# Antibody variants against a Myxococcaceae DUF3349 domain-containing protein

Target, the DUF3349 protein (possibly a single domain of it): MNSPSYLVNTVALINRAFPGGLSEADYLPLLVVLYPHMSNRNLAEVVSHVTRRDYAFVLNDVYAVGGGAELDPSAVAIVRAQLVAVGLDEWSKAD

Starting antibody Fv: VH: QVQLVQSGAEVKKPGASVKVSCKAFGYTFTDYTMHWVRQAPGQGLEWVGWIRPVNGYKNYAQKFQGRVTMTRDTSISTAYMELSRLRSDDTAVYYCARAPKYTLIFDIWGQGTMVTVSS VL: DIQMTQSPSSVSASVGDRVTIACRASESVDDSLNWYQQRPGKAPQLLIYAASSLHSGVPSRFSGSGSGTDFTLTINSLQPEDFATYYCQQTLGKPLTFGGGTKLEIK

This is the structural model for those sequences.
């Protein structure tokens, strides 16, 4: 096994929350919700893997989120609730 | 034909603001990120930041945070960069450059807008 | 900030020569590195992205190589239109940063 456990566990969390795939509307809110729980590089790696977006592109979005991105709070709350429903709290304790 | 056409040269005094426009032609404006890059006379290139026209989301280099504002008007396929509290070392050619969706590859550049800040 | 150091700052060469331009990053940027050509009075134009991928329409005499911190742009068999300034750019870190440029002059 060559995949880091954070990648496997976080990919599983995201796939449980978004079984039909991650929409364009949910992408940046997902970064906001996960940001306090992961390093910038780890978050970018996971989301690049799940969304098949370029790593450097996603990492730049992670930087923007960390700098106080102005997203709709209700969009963030919806994504947070979806992640909580499938184990965000348990996942955050394990990392 | 794909192109970016920028507003004309500006001469400003220190302390003023400047707003440069960048109008897109020949492609779907909201499918690309718009970056801004400047070049002082005889100098290299400096990244200022980007805006995503689809949602207005933006990200600035820390050096410009608090002085730069990037906006867009999707109805006329135009991006804007405004720089406030100008000083002489802001004298530069300001370029817009687009990047394909999900990339940081600047494949098309505007012609540049010379901004001169002098007393 | 990730600093990009280009060398040499200028180079004189003749039509038909092979020229190599180096770009060094202060920390690893993986393969997230682009090369641009800027002719006098013109906007930059993309040559190479992802360290070694040739942009559409760019002549095959241009090639890029490297990963991590050390990168090279090579121009085989220089043509008159290749006399310009060349910039590398890293896209992994924030801010995005460019090298200081390498001016290629006719000998």
């Amino acid at each position: 096994m060559n995949s880091p456990s954070y990648l496997v566990n976080t990919v599983a969390l995201i796939n449980r929350a978004f079984p039909g795939g991650l929409s364009e509307a949910d992408y940046l809110p997902l970064l906001v919700v996960l940001y306090p729980h992961m390093s910038n590089r780890n978050l970018a790696e996971v989301v690049s893997h799940v969304t098949r977006r370029d790593y450097a592109f996603v990492l730049n979005d992670v930087y923007a989120v960390g700098g106080g991105a102005e997203l709709d709070p209700s969009a963030v709350a919806i994504v947070r609730a979806q992640l909580v429903a499938v184990g965000l709290d348990e996942w955050s304790k394990a990392d | 034909q794909v192109q970016l056409v920028q507003s004309g040269a500006e001469v400003k005094k220190p302390g003023a603001s400047v707003k440069v426009s960048c109008k897109a032609f020949g492609y779907t404006f909201t499918d690309y990120t718009m970056h801004w890059v400047r070049q002082a006379p005889g100098q290299g290139l400096e990244w200022v930041g980007w805006i995503r026209p689809v949602n207005g989301y933006k990200n600035y280099a820390q050096k410009f945070q608090g002085r730069v504002t990037m906006t867009r008007d999707t109805s006329i396929s135009t991006a804007y960069m405004e720089l406030s509290r100008l000083r002489s070392d802001d004298t530069a050619v300001y370029y817009c450059a687009r990047a394909p969706k999900y990339t940081l590859i600047f494949d098309i550049w505007g012609q540049g807008t010379m901004v001169t800040v002098s007393s | 900030d990730i600093q990009m150091t280009q060398s040499p700052s200028s180079v004189s060469a003749s039509v038909g020569d092979r020229v190599t331009i180096a770009c060094r990053a202060s920390e690893s940027v993986d393969d997230s590195l682009n090369w641009y050509q800027q002719r006098p009075g013109k906007a930059p134009q993309l040559l190479i992205y992802a360290a070694s991928s040739l942009h559409s329409g760019v002549p095959s005499r241009f090639s890029g190589s490297g990963s991590g911190t050390d990168f090279t742009l090579t121009i085989n068999s220089l043509q008159p239109e290749d006399f310009a300034t060349y910039y590398c750019q890293q896209t992994l870190g924030k801010p995005l940063t460019f090298g200081g440029g390498t001016k290629l002059e006719i000998k």

All structures and binding effects described here were computed, not measured. HC and LC mark the antibody's heavy and light chains, each numbered sequentially rather than by an antibody scheme.

The site was largely helical and centred on target residues Y55 to V65. In CDR-H2, HC R52 formed a salt bridge with target D61, while HC Y57 lay against a hydrophobic patch around target L28 and A64. From CDR-H3, HC Y102 and L104 both met target F57. In CDR-L3, LC L92 rested on target Y55, A56 and L59, and LC K94 on target Y63.

## 1. HC Y57->F

This CDR-H2 change was predicted to improve binding and was carried forward. Tyrosine had touched target L28, A64, A69 and L71 and hydrogen-bonded to the backbone of target V65. Phenylalanine gave up that bond but stayed against target L28, A64 and A69, while HC Y102 gained a hydrogen bond to target R53. This nonpolar patch probably suited the ring better without its hydroxyl.

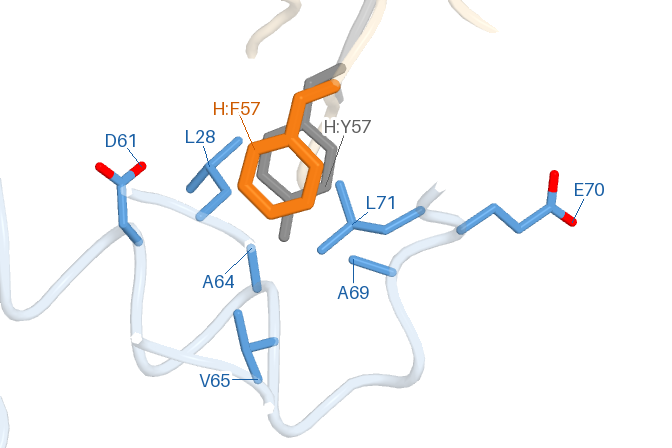
HC Y57->F, with the old side chain gray, the new one orange and target residues, including L28, A64, V65 and A69, blue. Throughout, dashed lines are the polar contacts of just the one model drawn; the discussion ignores those that don't recur across predictions.

## 2. HC N59->H and HC T103->V

The predicted effect of this pair was strongly negative. HC N59 in CDR-H2 had rested on target A64, and HC T103 in CDR-H3 had only grazed target F57. The variant could not be placed reliably on the target, and neither change could be blamed alone.

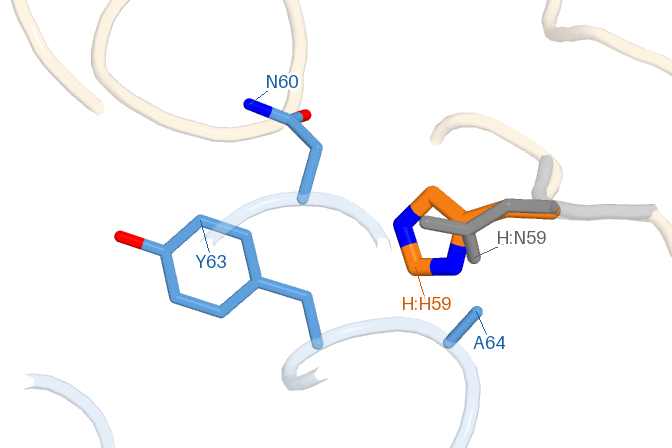
HC N59->H, overlaid on the earlier design's pose, near target N60, Y63 and A64.

## 3. HC T103->M

Methionine was predicted to be tolerated, without benefit, and was not kept. The longer side chain reached target D54, and HC K101 settled against target E24. HC Y102 gained a backbone hydrogen bond with target D54 but lost its hydrogen bonds to target E24 and R53 and its packing against target F57. Gains and losses may have cancelled.

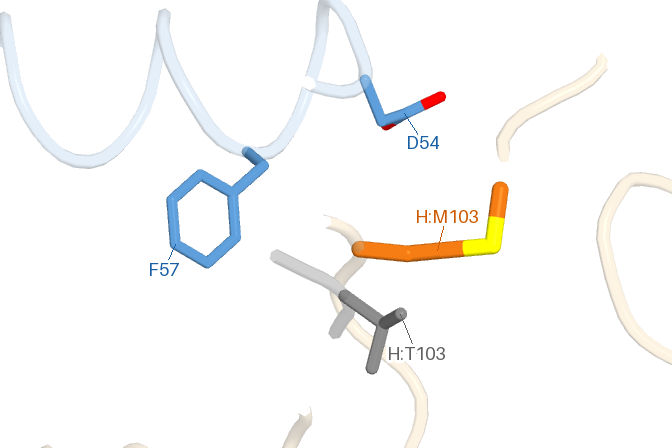
HC T103->M beside target D54 and F57.

## 4. HC W50->V and LC K94->V

Together, these changes were predicted to be very damaging. HC W50 in CDR-H2 had covered target A64, and LC K94 had lain against target Y63. With both valines, no dependable binding arrangement emerged. Short, branched side chains may have left gaps at either position or both.

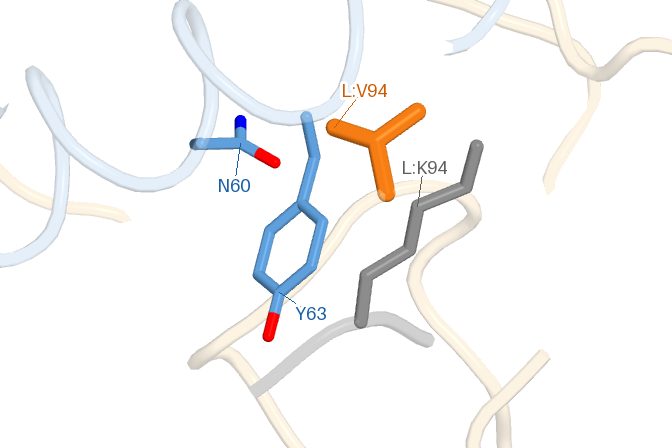
LC K94->V with target N60 and Y63.

## 5. HC K101->R and HC Y102->F

This CDR-H3 variant was predicted to impair binding. Arginine made a salt bridge with target E24, which lysine had scarcely reached. Phenylalanine kept the ring contacts with target R53 and F57 but lost tyrosine's hydrogen bonds to target E24 and R53. The new bridge perhaps failed to repay that loss, although the changes were not tested separately.

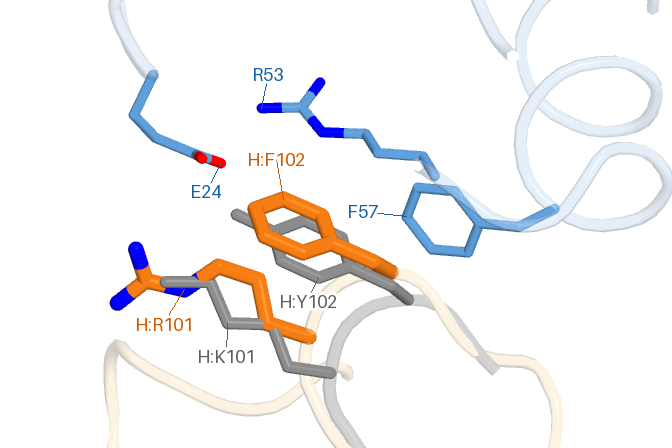
HC K101->R and HC Y102->F among target E24, R53 and F57.

## 6. HC F57->R

Arginine here was predicted to impair binding severely. Phenylalanine had nestled against target L28, A64 and A69, whereas the variant had no convincing position on the target. Burying a charge among nonpolar side chains is costly, which was the likely reason.

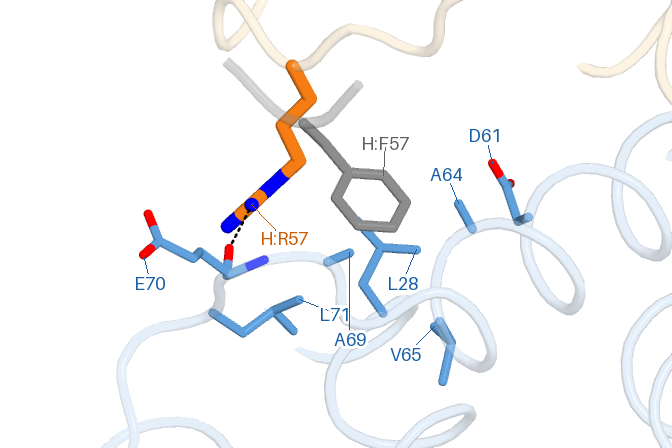
HC F57->R near target L28, A64, A69 and L71.

## 7. HC Y32->H

The predicted effect of this CDR-H1 change was positive, and the variant became the best design so far. Neither residue made a lasting contact with the target, and HC Y102 lost its hydrogen bond to target R53. The contacts did not explain the gain.

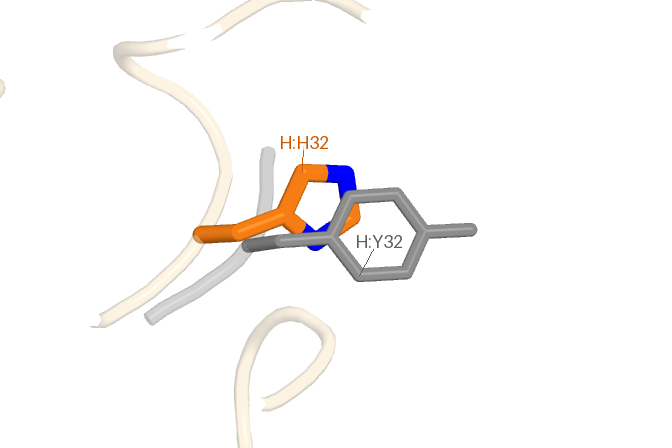
HC Y32->H, with no target residue close enough to draw.

## 8. HC F57->I and HC L104->W

This combination was predicted to be highly damaging. In the best design so far, HC F57 spanned target L28, A64, V65, A69 and L71, and HC L104 fitted against target A56, F57 and N60. The variant gave no trustworthy complex. Isoleucine may have covered too little of its patch, or tryptophan may have crowded the helix.

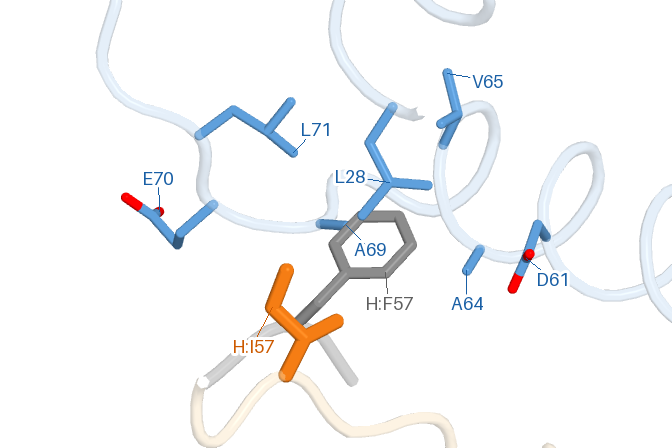
HC F57->I alongside target L28, A64, V65, A69 and L71.

## 9. HC F57->H and HC T103->S

These changes had a large negative predicted effect. HC F57 had supplied broad hydrophobic contact and HC T103 only a glancing touch on target F57, while the variant's placement was uncertain. Putting a smaller, more polar ring on the patch around target L28 was the likelier cause, but serine could have contributed.

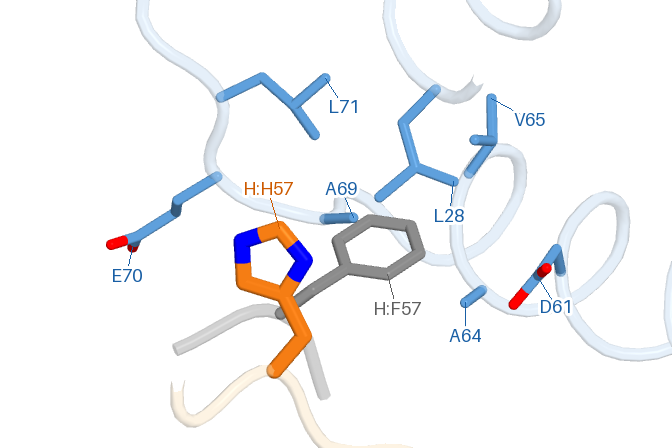
HC F57->H with target L28, A64, V65, A69 and L71.

## 10. HC R52->K and HC P100->A

The pair was predicted to be advantageous, and both changes were kept. Lysine preserved the salt bridge with target D61 while leaning on target L28 instead of target F57. HC position 100, in CDR-H3, had no stable target contact before or after.

Elsewhere, HC W50 gained a hydrogen bond to target N60, and HC Y102 paired its backbone with that of target D54. LC T91 lost a backbone hydrogen bond to target N60, and LC L92 left target A56. Removing proline's constraint may have let CDR-H3 resettle, but the credit could not be divided between the changes.

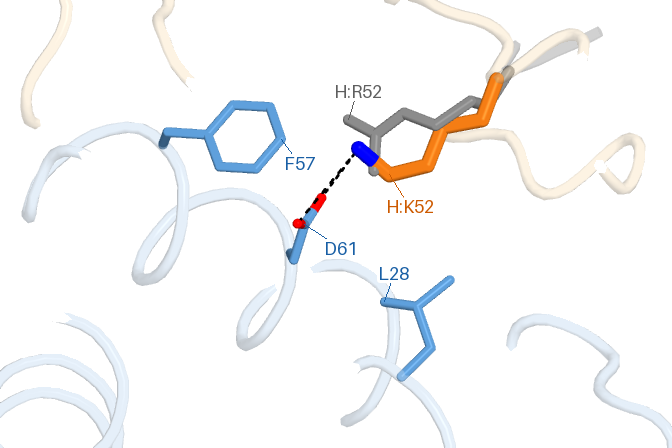
HC R52->K among target L28, F57 and D61.

## 11. HC T33->I and LC K94->R

This variant was predicted to impair binding greatly. HC T33 in CDR-H1 had brushed target F57, and LC K94 had rested on target Y63. No reliable complex remained to inspect. Arginine conserved the charge, so its bulkier tip or the loss of polarity at HC position 33 may have been responsible.

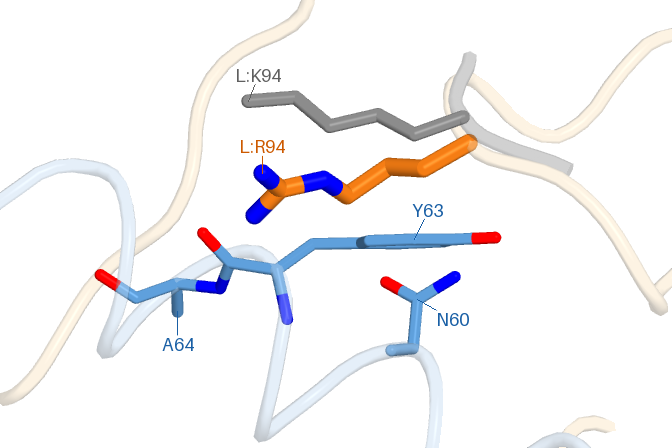
LC K94->R, superimposed on the earlier design's pose, near target N60, Y63 and A64.

## 12. HC T33->A

Alanine alone was predicted to be very damaging. Although threonine had made only marginal contact with target F57, replacing it left the antibody without a well-defined position. So faint a contact did not account for the loss. A polar group here may have helped organize the surrounding loops.

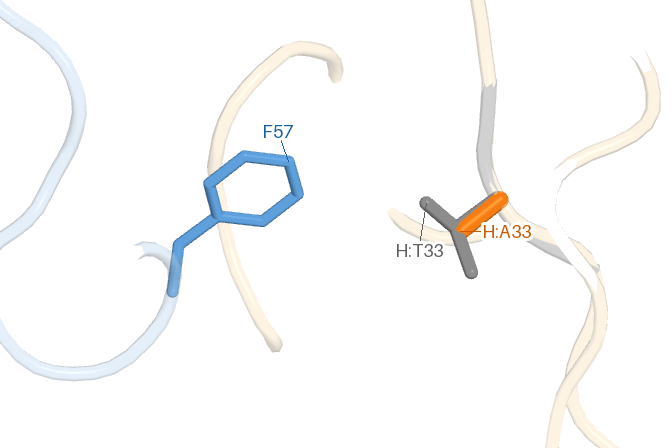
HC T33->A, laid onto the earlier design's pose, beside target F57.

## 13. HC K101->E and HC Y102->G

The predicted effect was sharply negative. Glycine retained the backbone bond with target D54 but lost tyrosine's hydrogen bond to target E24 and its packing against target E24, R53 and F57. Glutamate lost lysine's faint contact with target E24, possibly through charge repulsion. Target N60 also traded its hydrogen bond with HC W50 for a backbone bond with LC T91. The missing ring was a plausible cause, though not an isolated one.

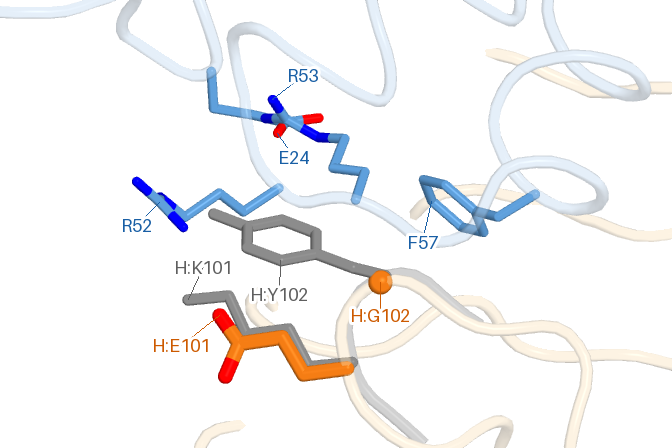
HC K101->E and HC Y102->G with target E24, R52, R53 and F57.

## 14. LC T91->L and LC G93->M

Enlarging these CDR-L3 residues was predicted to impair binding substantially. As before, LC position 91 only skimmed target A56 and N60, and LC position 93 target N60 and Y63. However, HC W50 lost its hydrogen bond to target N60, HC Y102 came off target F57, and LC L92 came off target L59. The added bulk apparently disturbed the wider fit without earning contacts of its own.

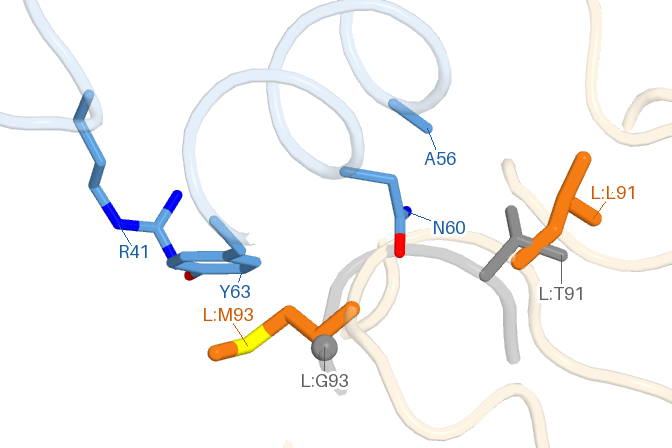
LC T91->L and LC G93->M near target R41, A56, N60 and Y63.

## 15. HC T33->D and LC P95->A

These changes were predicted to improve binding, and both were retained. Where threonine had grazed target F57, aspartate sat close to the similarly charged target D61, normally an unfavorable arrangement. LC position 95 made no persistent target contact either way. Nearby in CDR-L3, LC G93 and K94 gained backbone hydrogen bonds to target N60, while LC L92 lost its backbone bond to target Y63.

Replacing proline may have freed the loop to reach target N60, with aspartate keeping HC position 33 polar. Whether aspartate helped or was merely carried along remained unresolved.

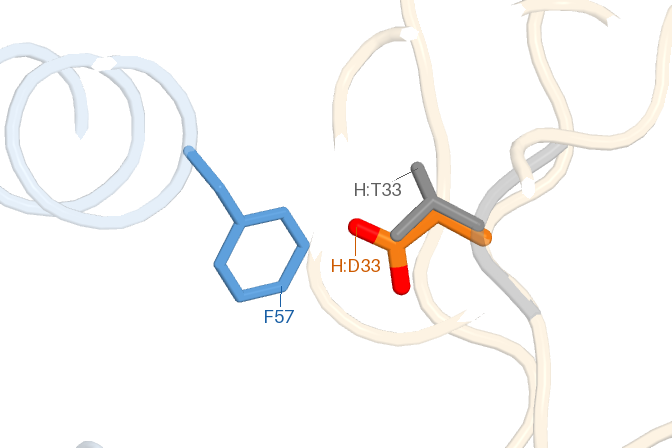
HC T33->D next to target F57.

## 16. HC I105->V

The predicted effect of this CDR-H3 change was about neutral, so isoleucine stayed. Neither side chain engaged the target consistently, and trimming a methyl group there presumably mattered little.

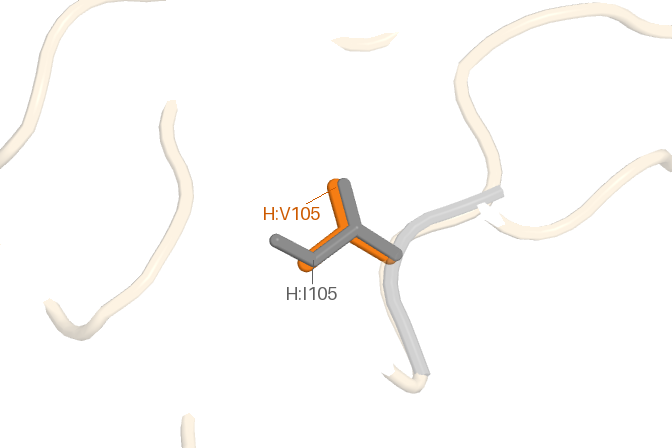
HC I105->V, with no target residue near enough to show.

## The best design overall

Variant 15 ranked best and was predicted to bind far better than the start, with a confidently modelled interface. It carried HC Y32->H, HC T33->D, HC R52->K, HC Y57->F, HC P100->A and LC P95->A.

Its sequence: VH: QVQLVQSGAEVKKPGASVKVSCKAFGYTFTDHDMHWVRQAPGQGLEWVGWIKPVNGFKNYAQKFQGRVTMTRDTSISTAYMELSRLRSDDTAVYYCARAAKYTLIFDIWGQGTMVTVSS VL: DIQMTQSPSSVSASVGDRVTIACRASESVDDSLNWYQQRPGKAPQLLIYAASSLHSGVPSRFSGSGSGTDFTLTINSLQPEDFATYYCQQTLGKALTFGGGTKLEIK

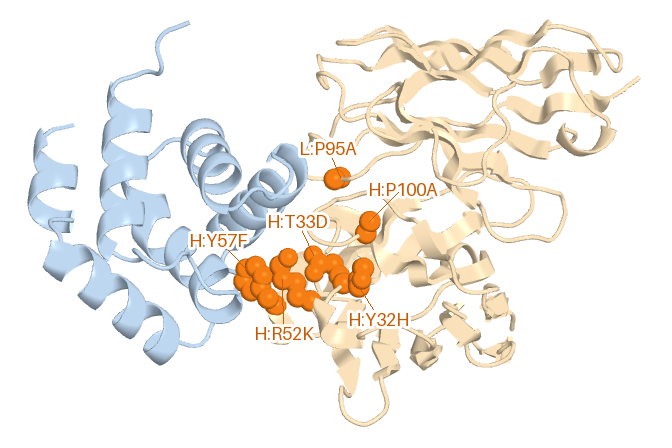
The whole final complex, with the target pale blue, the antibody pale orange and side chains that differ from the start as orange spheres.

## What this target wants from a binder

The predictions favored a nonpolar aromatic ring at HC 57, against target L28, A64, A69 and L71. At HC 102 they favored keeping tyrosine, which combined packing on target R53 and F57 with a hydrogen bond to target E24. A ring's hydroxyl thus seemed worthwhile in polar surroundings and dispensable on the hydrophobic patch.

The best model also had a positive side chain at HC 52 for target D61, leucines at HC 104 and LC 92 along the helix, and LC K94 on target Y63. HC W50 and the CDR-L3 backbone hydrogen-bonded to target N60, and HC W50 and N59 covered target A64. Small polar residues fared best at HC 33. Histidine was favored at HC 32 for no evident reason, and alanines at HC 100 and LC 95 were supported only as parts of pairs.

The clearest things to avoid, by these predictions, were arginine at HC 57 and alanine at HC 33. Paired changes also argued, less specifically, against shrinking HC W50, HC Y102 or LC K94, and against adding bulk at HC 59, HC 104, LC 91 or LC 93.